# Side chains at the edge of a WD40 repeat

The target is a WD40 repeat domain-containing protein from Nostocaceae, possibly one domain of a larger chain. Its binding site consists mostly of beta strands and their connecting loops.

Target sequence: MPLSCRVLACGIRENQVCVWEFLSDRIIHTLRGTAPCLMSKNGRILIYSTGNNEIIVWDLALNSQLCTLQGHTAPIGYIAMSNDYEFIASYSIDRTIKIWGLVEE

Starting minibinder, 94 residues: NHLSPKELFRAIVKKNLSDEIGRKVIISYNDLLKNNGVTDEQFKEALRETFRKLGVSEELIEEVLSQDFSKYEIGFELIEENGDKYKRVSLIPQ

Co-folded model of the target and the binder:
């Protein structure tokens, strides 16, 4: 199968954040987290919420957590992420909208 | 000679972000506009471009931007956790 044809998907399965290969439906990763979850278009970065009102940024190529976005005081209702990973936006039941940007060197 | 909406958003963030890690800057929306010399329309256009690049639907963007921001505070923070630095802008309804 050409590498350019492999498509990954993410979502909630059995109360866990799952990443799977779209065509085969084979689960590749299972992570402790909750909705919402979102994967970057290039399939490398996954962002998802936790039960502690945090957002985890996960690098699927390194299979490791890059950072935790803290500051919301209630469950996350919506997240969005730019293709270049420059910004993440989140909306919480605490009624705040937060825009998160990585600091470049 | 005029900043694009994205450049304007970044300039506003840079101007209002404290040099000190962990120090919150919270400012009323109206004072933010005055201090940066921008109109409500200019700021909302900057947010619109930012949300579009984030892939937020046009319907949701307009729902957010139709709100009366005069009742909001805007927060700016430079945060460092476990060696990672990030900027956070918060839209906080009052």

All structures and binding effects here were computed, not measured.

In the starting model, the binder's third strand paired with the target's backbone from Ile97 to Val103, while its helices lay against neighbouring side chains. Each mutant was built from and compared with the incumbent, the best design so far.

## 1. V89S

Once V89S was in the sequence, predicted affinity was far lower. Binder Val89, in the third strand, had formed a backbone hydrogen bond with target Ile99, but the mutant could not be placed reliably. Serine has the same backbone groups, so its weaker preference for strands may be responsible.

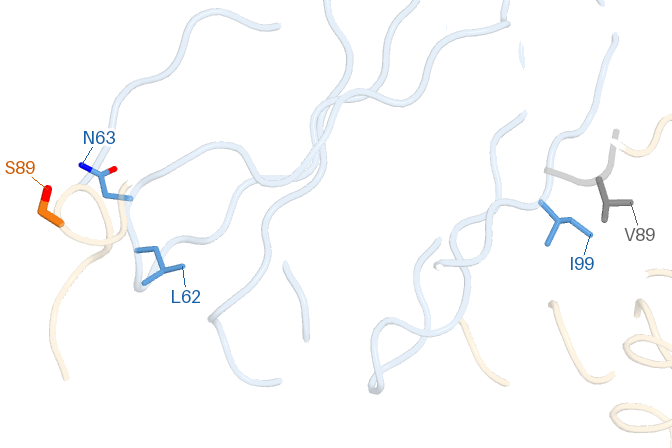
V89S overlaid on the earlier pose, with the old side chain gray, the new one orange, and target Leu62, Asn63 and Ile99 blue. Throughout, dashed lines are the polar contacts of just the one model drawn; the description keeps to bonds found in a majority of the models.

## 2. L54M

Consider L54M: it raised predicted affinity and became the incumbent. From the third helix, methionine touched the same target residues as leucine, Ala80 to Ser82 and Phe87 to Ala89. Binder Phe9 and Thr50 gained packing against target Phe87, and Phe9 also reached Ile99, although packing on target Val103 was lost. The flexible side chain may have let the helices settle better.

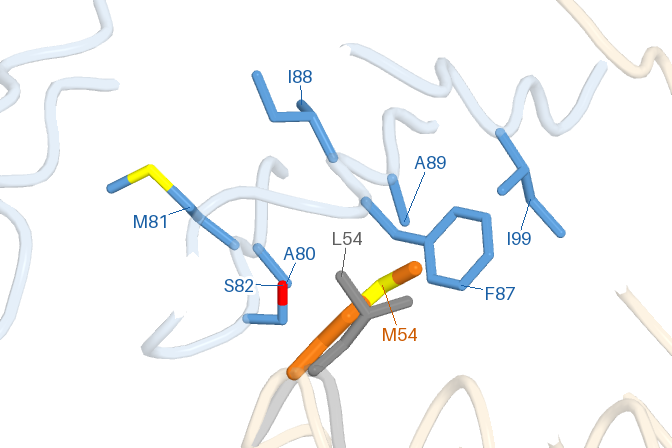
L54M beside target Ala80 to Ser82 and Phe87 to Ala89.

## 3. K87V

Adding K87V was predicted to make binding much weaker. This third-strand position kept its backbone bond to target Gly101 but lost a salt bridge to target Glu104. New contacts elsewhere apparently could not compensate.

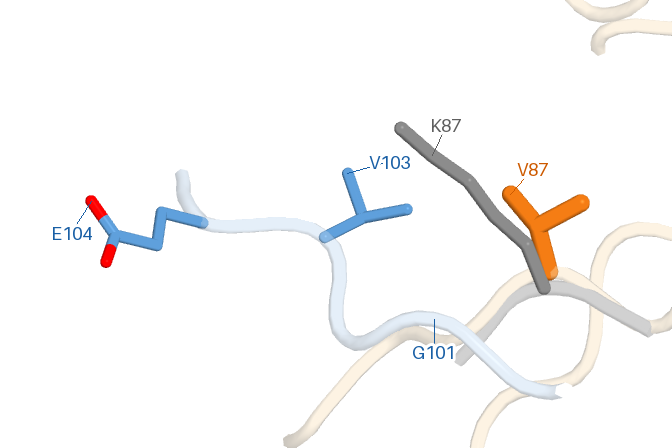
K87V with target Gly101, Val103 and Glu104.

## 4. S90A

Compared with the incumbent, the binder carrying S90A showed a large loss of computed affinity. Ser90, in the pairing strand, had hydrogen-bonded to target Lys98. Alanine lacks the necessary hydroxyl, which may explain why no dependable complex emerged.

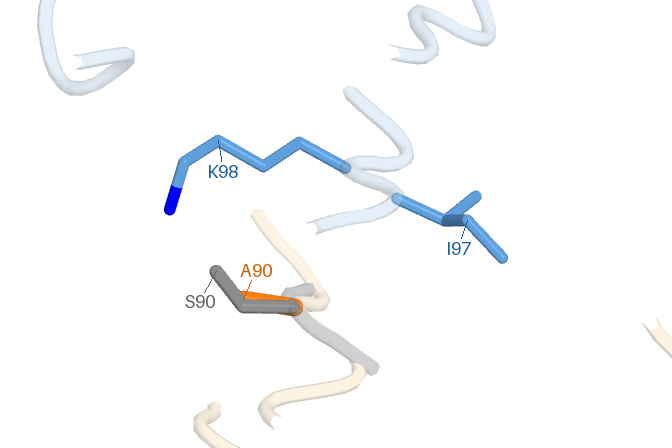
S90A with target Ile97 and Lys98.

## 5. E81D

E81D did not appreciably alter the modelled association and was not kept. In the binder's second strand, glutamate had only grazed target Thr68 and Gln70. The shorter aspartate hydrogen-bonded to the Thr68 backbone, to no clear advantage.

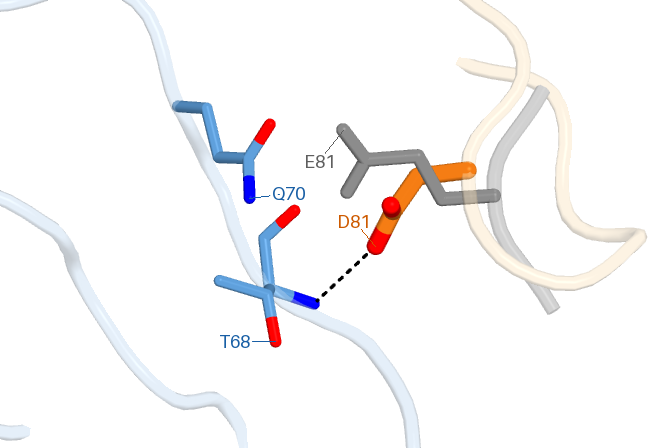
E81D with target Thr68 and Gln70.

## 6. R10K + M54E + N82W

With R10K + M54E + N82W in place, predicted affinity was far lower. Binder Arg10, in the first helix, had formed a salt bridge with target Glu86, while loop residue Asn82 had no steady partner. The mutant's position was uncertain. Putting a charge into Met54's largely nonpolar pocket is a plausible cause, though none of these changes was tested alone.

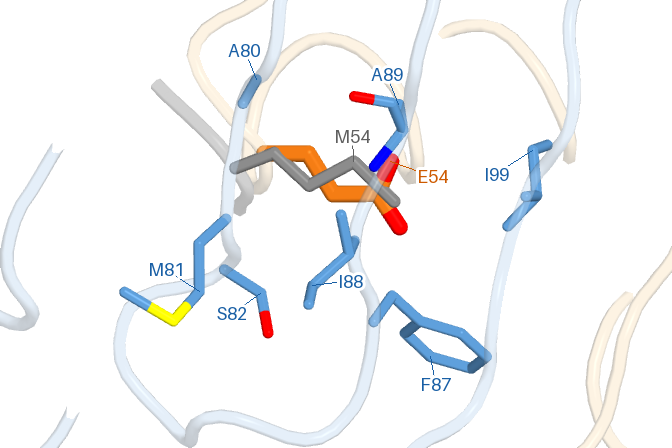
M54E beside target Ala80 to Ser82 and Phe87 to Ala89.

## 7. M54F

M54F sharply lowered predicted affinity. Binder Met54 had nestled among target residues including Met81 and Phe87, whereas phenylalanine gave no trustworthy arrangement. Its rigid ring is hydrophobic but probably too broad for that space.

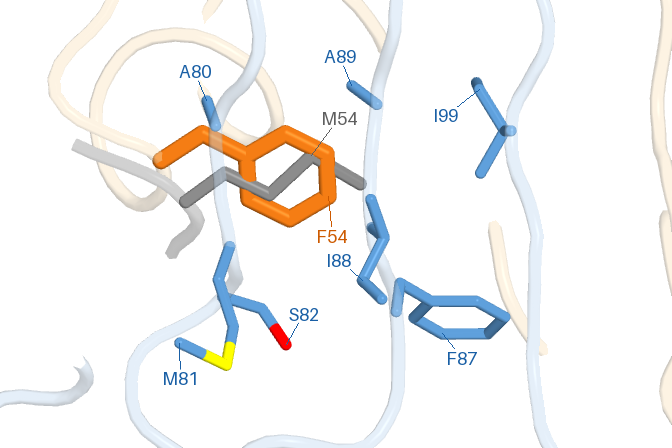
M54F beside target Ala80 to Ser82 and Phe87 to Ala89.

## 8. F9M

Adding F9M was predicted to weaken binding greatly. Phe9, in the binder's first helix, had rested on target Phe87 and Ile99. The mutant found no convincing position, suggesting that a flexible chain could not replace the flat ring.

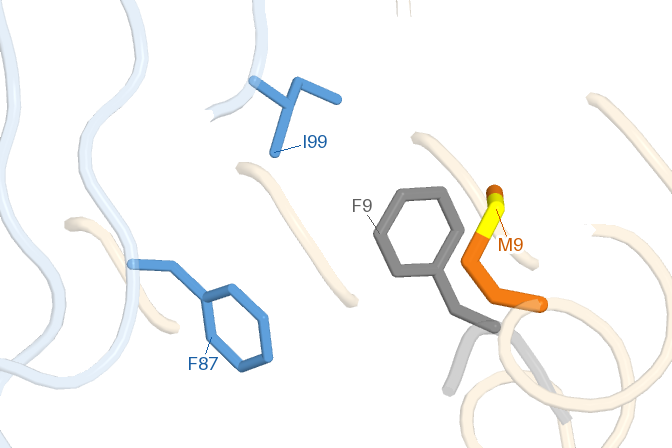
F9M with target Phe87 and Ile99.

## 9. F9V

The binder carrying F9V showed a large loss of predicted affinity. Its placement was also unresolved. Valine is probably too short to span target Phe87 and Ile99, and the two replacements together suggest that hydrophobicity alone was insufficient here.

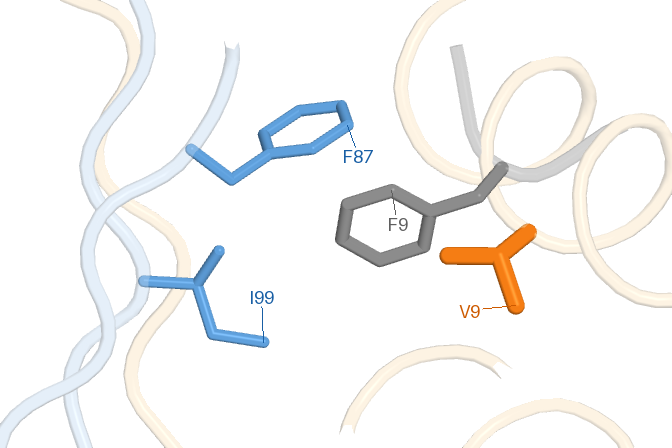
F9V with target Phe87 and Ile99.

## 10. K85M

Relative to the incumbent, K85M weakened the modelled association. At this third-strand position, both lysine and methionine merely brushed target Leu102. The change removed a positive charge, but the contacts do not explain the result.

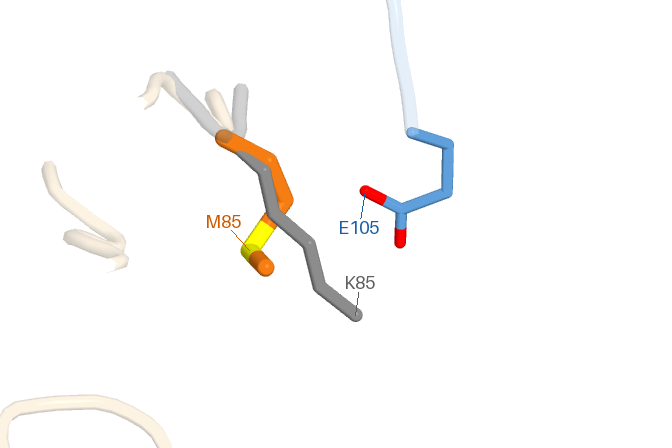
K85M with target Glu105.

## 11. K87H

Once K87H was introduced, computed affinity was far lower. Histidine kept the backbone pairing with target Gly101 and added packing and another hydrogen bond there. Like valine, however, it lost the salt bridge to target Glu104. Histidine is mostly neutral, so both results point toward lysine's charge or reach.

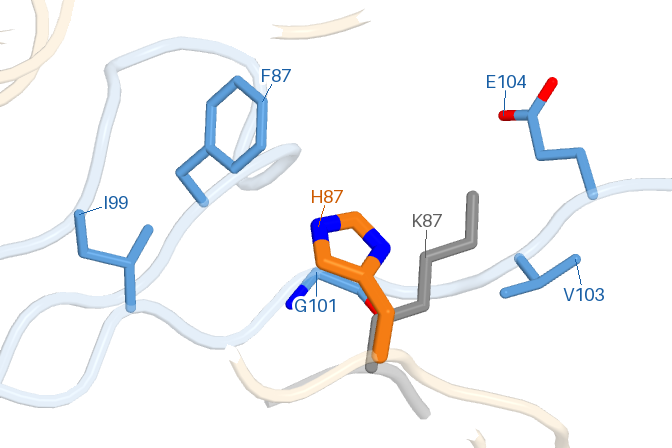
K87H with target Gly101, Val103 and Glu104.

## 12. Y86I

Consider Y86I: it raised predicted affinity and joined L54M in the incumbent. In the third strand, Tyr86 had lain against target Leu69, Trp100 and Leu102 and hydrogen-bonded to the backbone of Thr68 and Gln70. Isoleucine gave up those bonds, kept the packing and reached target Cys67 too. Its branched, strand-favoring side chain may suit this nonpolar patch better.

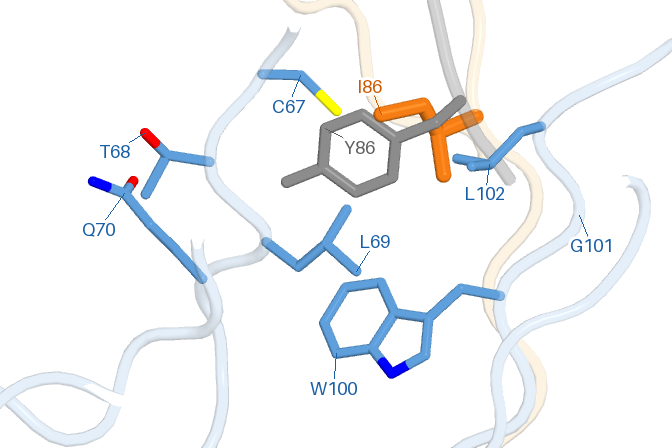
Y86I with target Cys67 to Gln70 and Trp100 to Leu102.

## 13. M54A

Adding M54A was predicted to make binding much weaker. Alanine formed a backbone hydrogen bond with target Met81, but all of methionine's packing disappeared. A lone methyl group probably left the pocket underfilled.

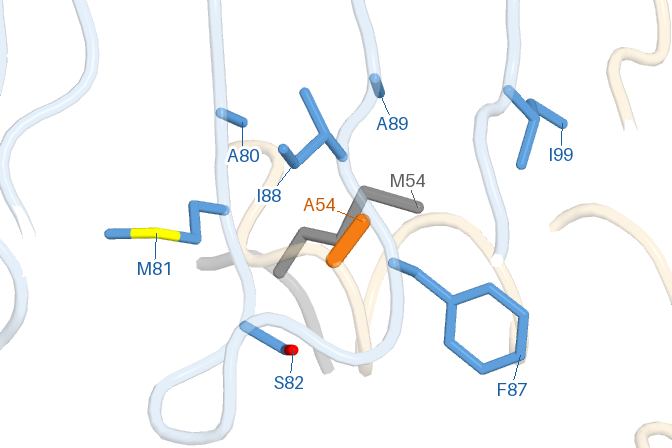
M54A beside target Ala80 to Ser82 and Phe87 to Ala89.

## 14. M54I + E81S + D84I

The binder carrying M54I + E81S + D84I showed a gain in predicted affinity and became the incumbent. Ile54 retained most of the pocket contacts and formed a backbone hydrogen bond with target Ser82. Binder Ser81, like the glutamate before it, touched target Cys67 and bonded to the Thr68 backbone.

In the third strand, Ile84 packed against target Leu66, where aspartate had made no lasting contact, and binder Asn82 gained a bond to that leucine's backbone. The added nonpolar contact may have helped, but no single change can take the credit.

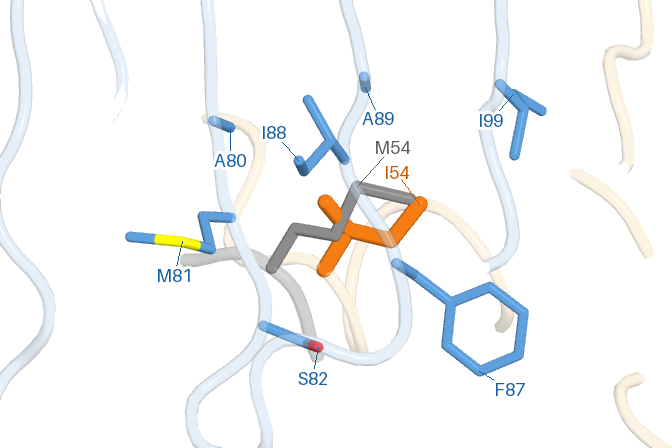
M54I beside target Ala80 to Ser82 and Phe87 to Ala89.

## 15. S90P

S90P greatly weakened the modelled association. It removed the hydroxyl available to target Lys98, and no reliable complex was obtained. Proline also lacks a backbone amide hydrogen and may have distorted the binder's pairing strand.

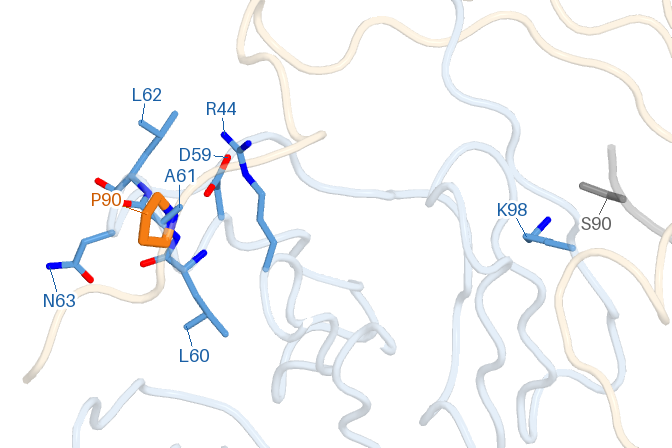
S90P overlaid on the earlier pose, with target Arg44, Asp59 to Asn63 and Lys98.

## 16. K85I

With K85I in the sequence, predicted affinity was about the same, and the incumbent stayed. By now, binder Lys85 had a backbone bond to target Val103 and a salt bridge to Glu105. Isoleucine exchanged these for packing against Val103, apparently an even trade.

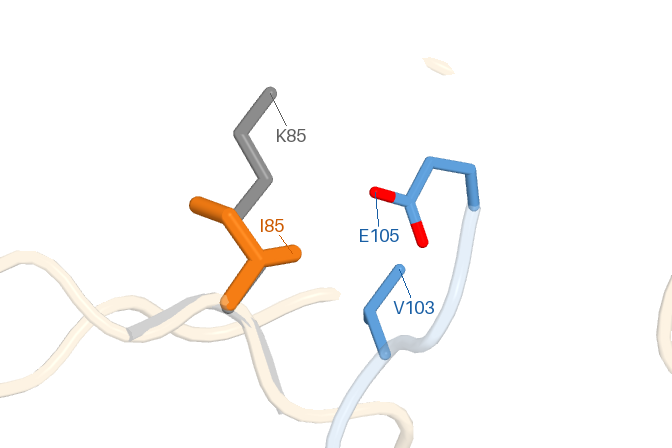
K85I with target Val103 and Glu105.

## 17. L60G

L60G neither clearly raised nor lowered computed affinity and was not kept. Leu60, in the fourth helix, had leaned on target Tyr78. Glycine lost that contact, and binder Ser57 lost its hydrogen bond to the same tyrosine, suggesting that these interactions contributed little.

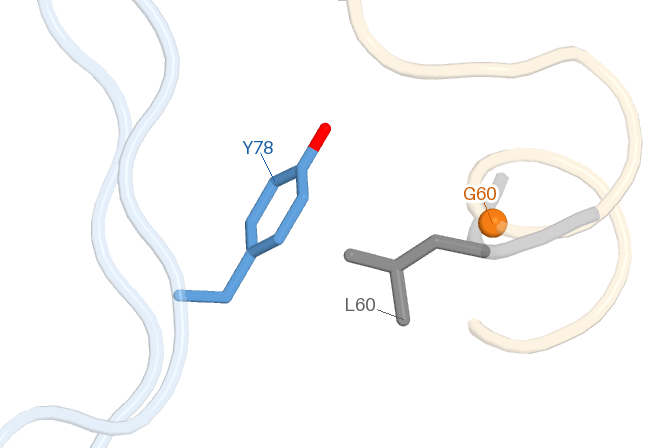
L60G with target Tyr78.

## 18. R10Y + F51Q + K53F

Adding R10Y + F51Q + K53F was predicted to make binding far weaker. Binder Arg10 and Lys53 had only skimmed the target, whereas Phe51, in the third helix, had covered target Ile97 and Ile99. The mutant could not be positioned with confidence. Replacing that ring with polar glutamine is a likely cause, though the changes were not separated.

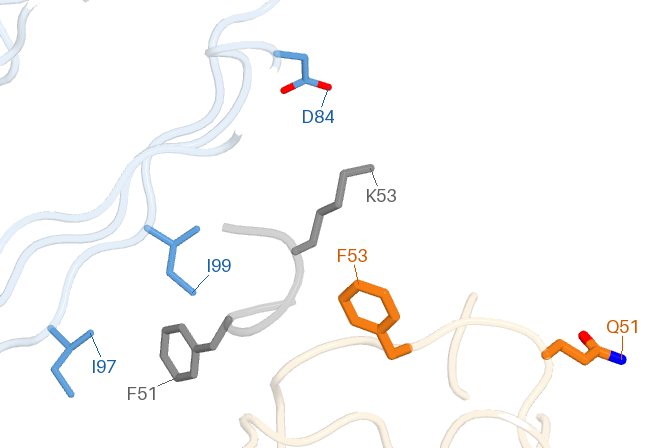
K53F and F51Q overlaid on the earlier pose, with target Asp84, Ile97 and Ile99.

## What the target wants

The best design was mutant 14, predicted to bind far better than the start and differing from it by L54I + E81S + D84I + Y86I.

Final sequence: NHLSPKELFRAIVKKNLSDEIGRKVIISYNDLLKNNGVTDEQFKEALRETFRKIGVSEELIEEVLSQDFSKYEIGFELIESNGIKIKRVSLIPQ

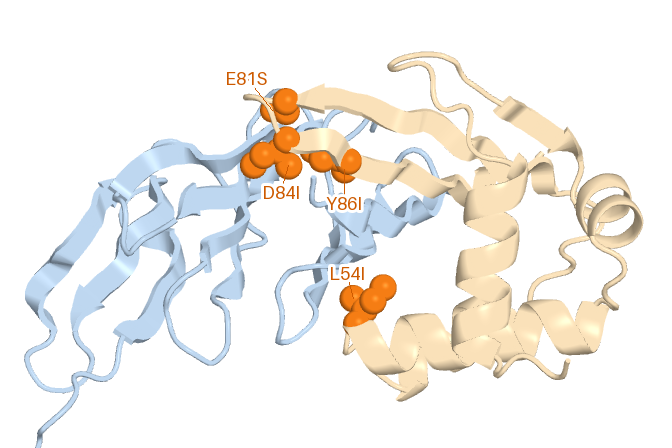
The final complex, with the target pale blue, the binder pale orange and side chains that differ from the start as orange spheres.

The predictions favor a binder strand paired with target Ile97 to Val103. Along that binder strand, they favor valine at 89, serine at 90 for target Lys98, and isoleucine at 86 against target Cys67, Leu69 and Trp100. Lysine is preferred at 87, although its salt bridge to target Glu104 was absent from the final model, leaving the reason uncertain.

On the binder's helices, the models favor a medium-sized nonpolar residue at 54, such as methionine or isoleucine, and phenylalanine at 9 and probably 51, both against target Ile99. Binder Ile54, Ser81 and Ile84 are supported only as a set. Position 60 appears dispensable, while 85 gave mixed results.

The predictions argue against disrupting the pairing strand, removing the hydroxyl at 90, or making position 54 tiny, aromatic or, probably, charged.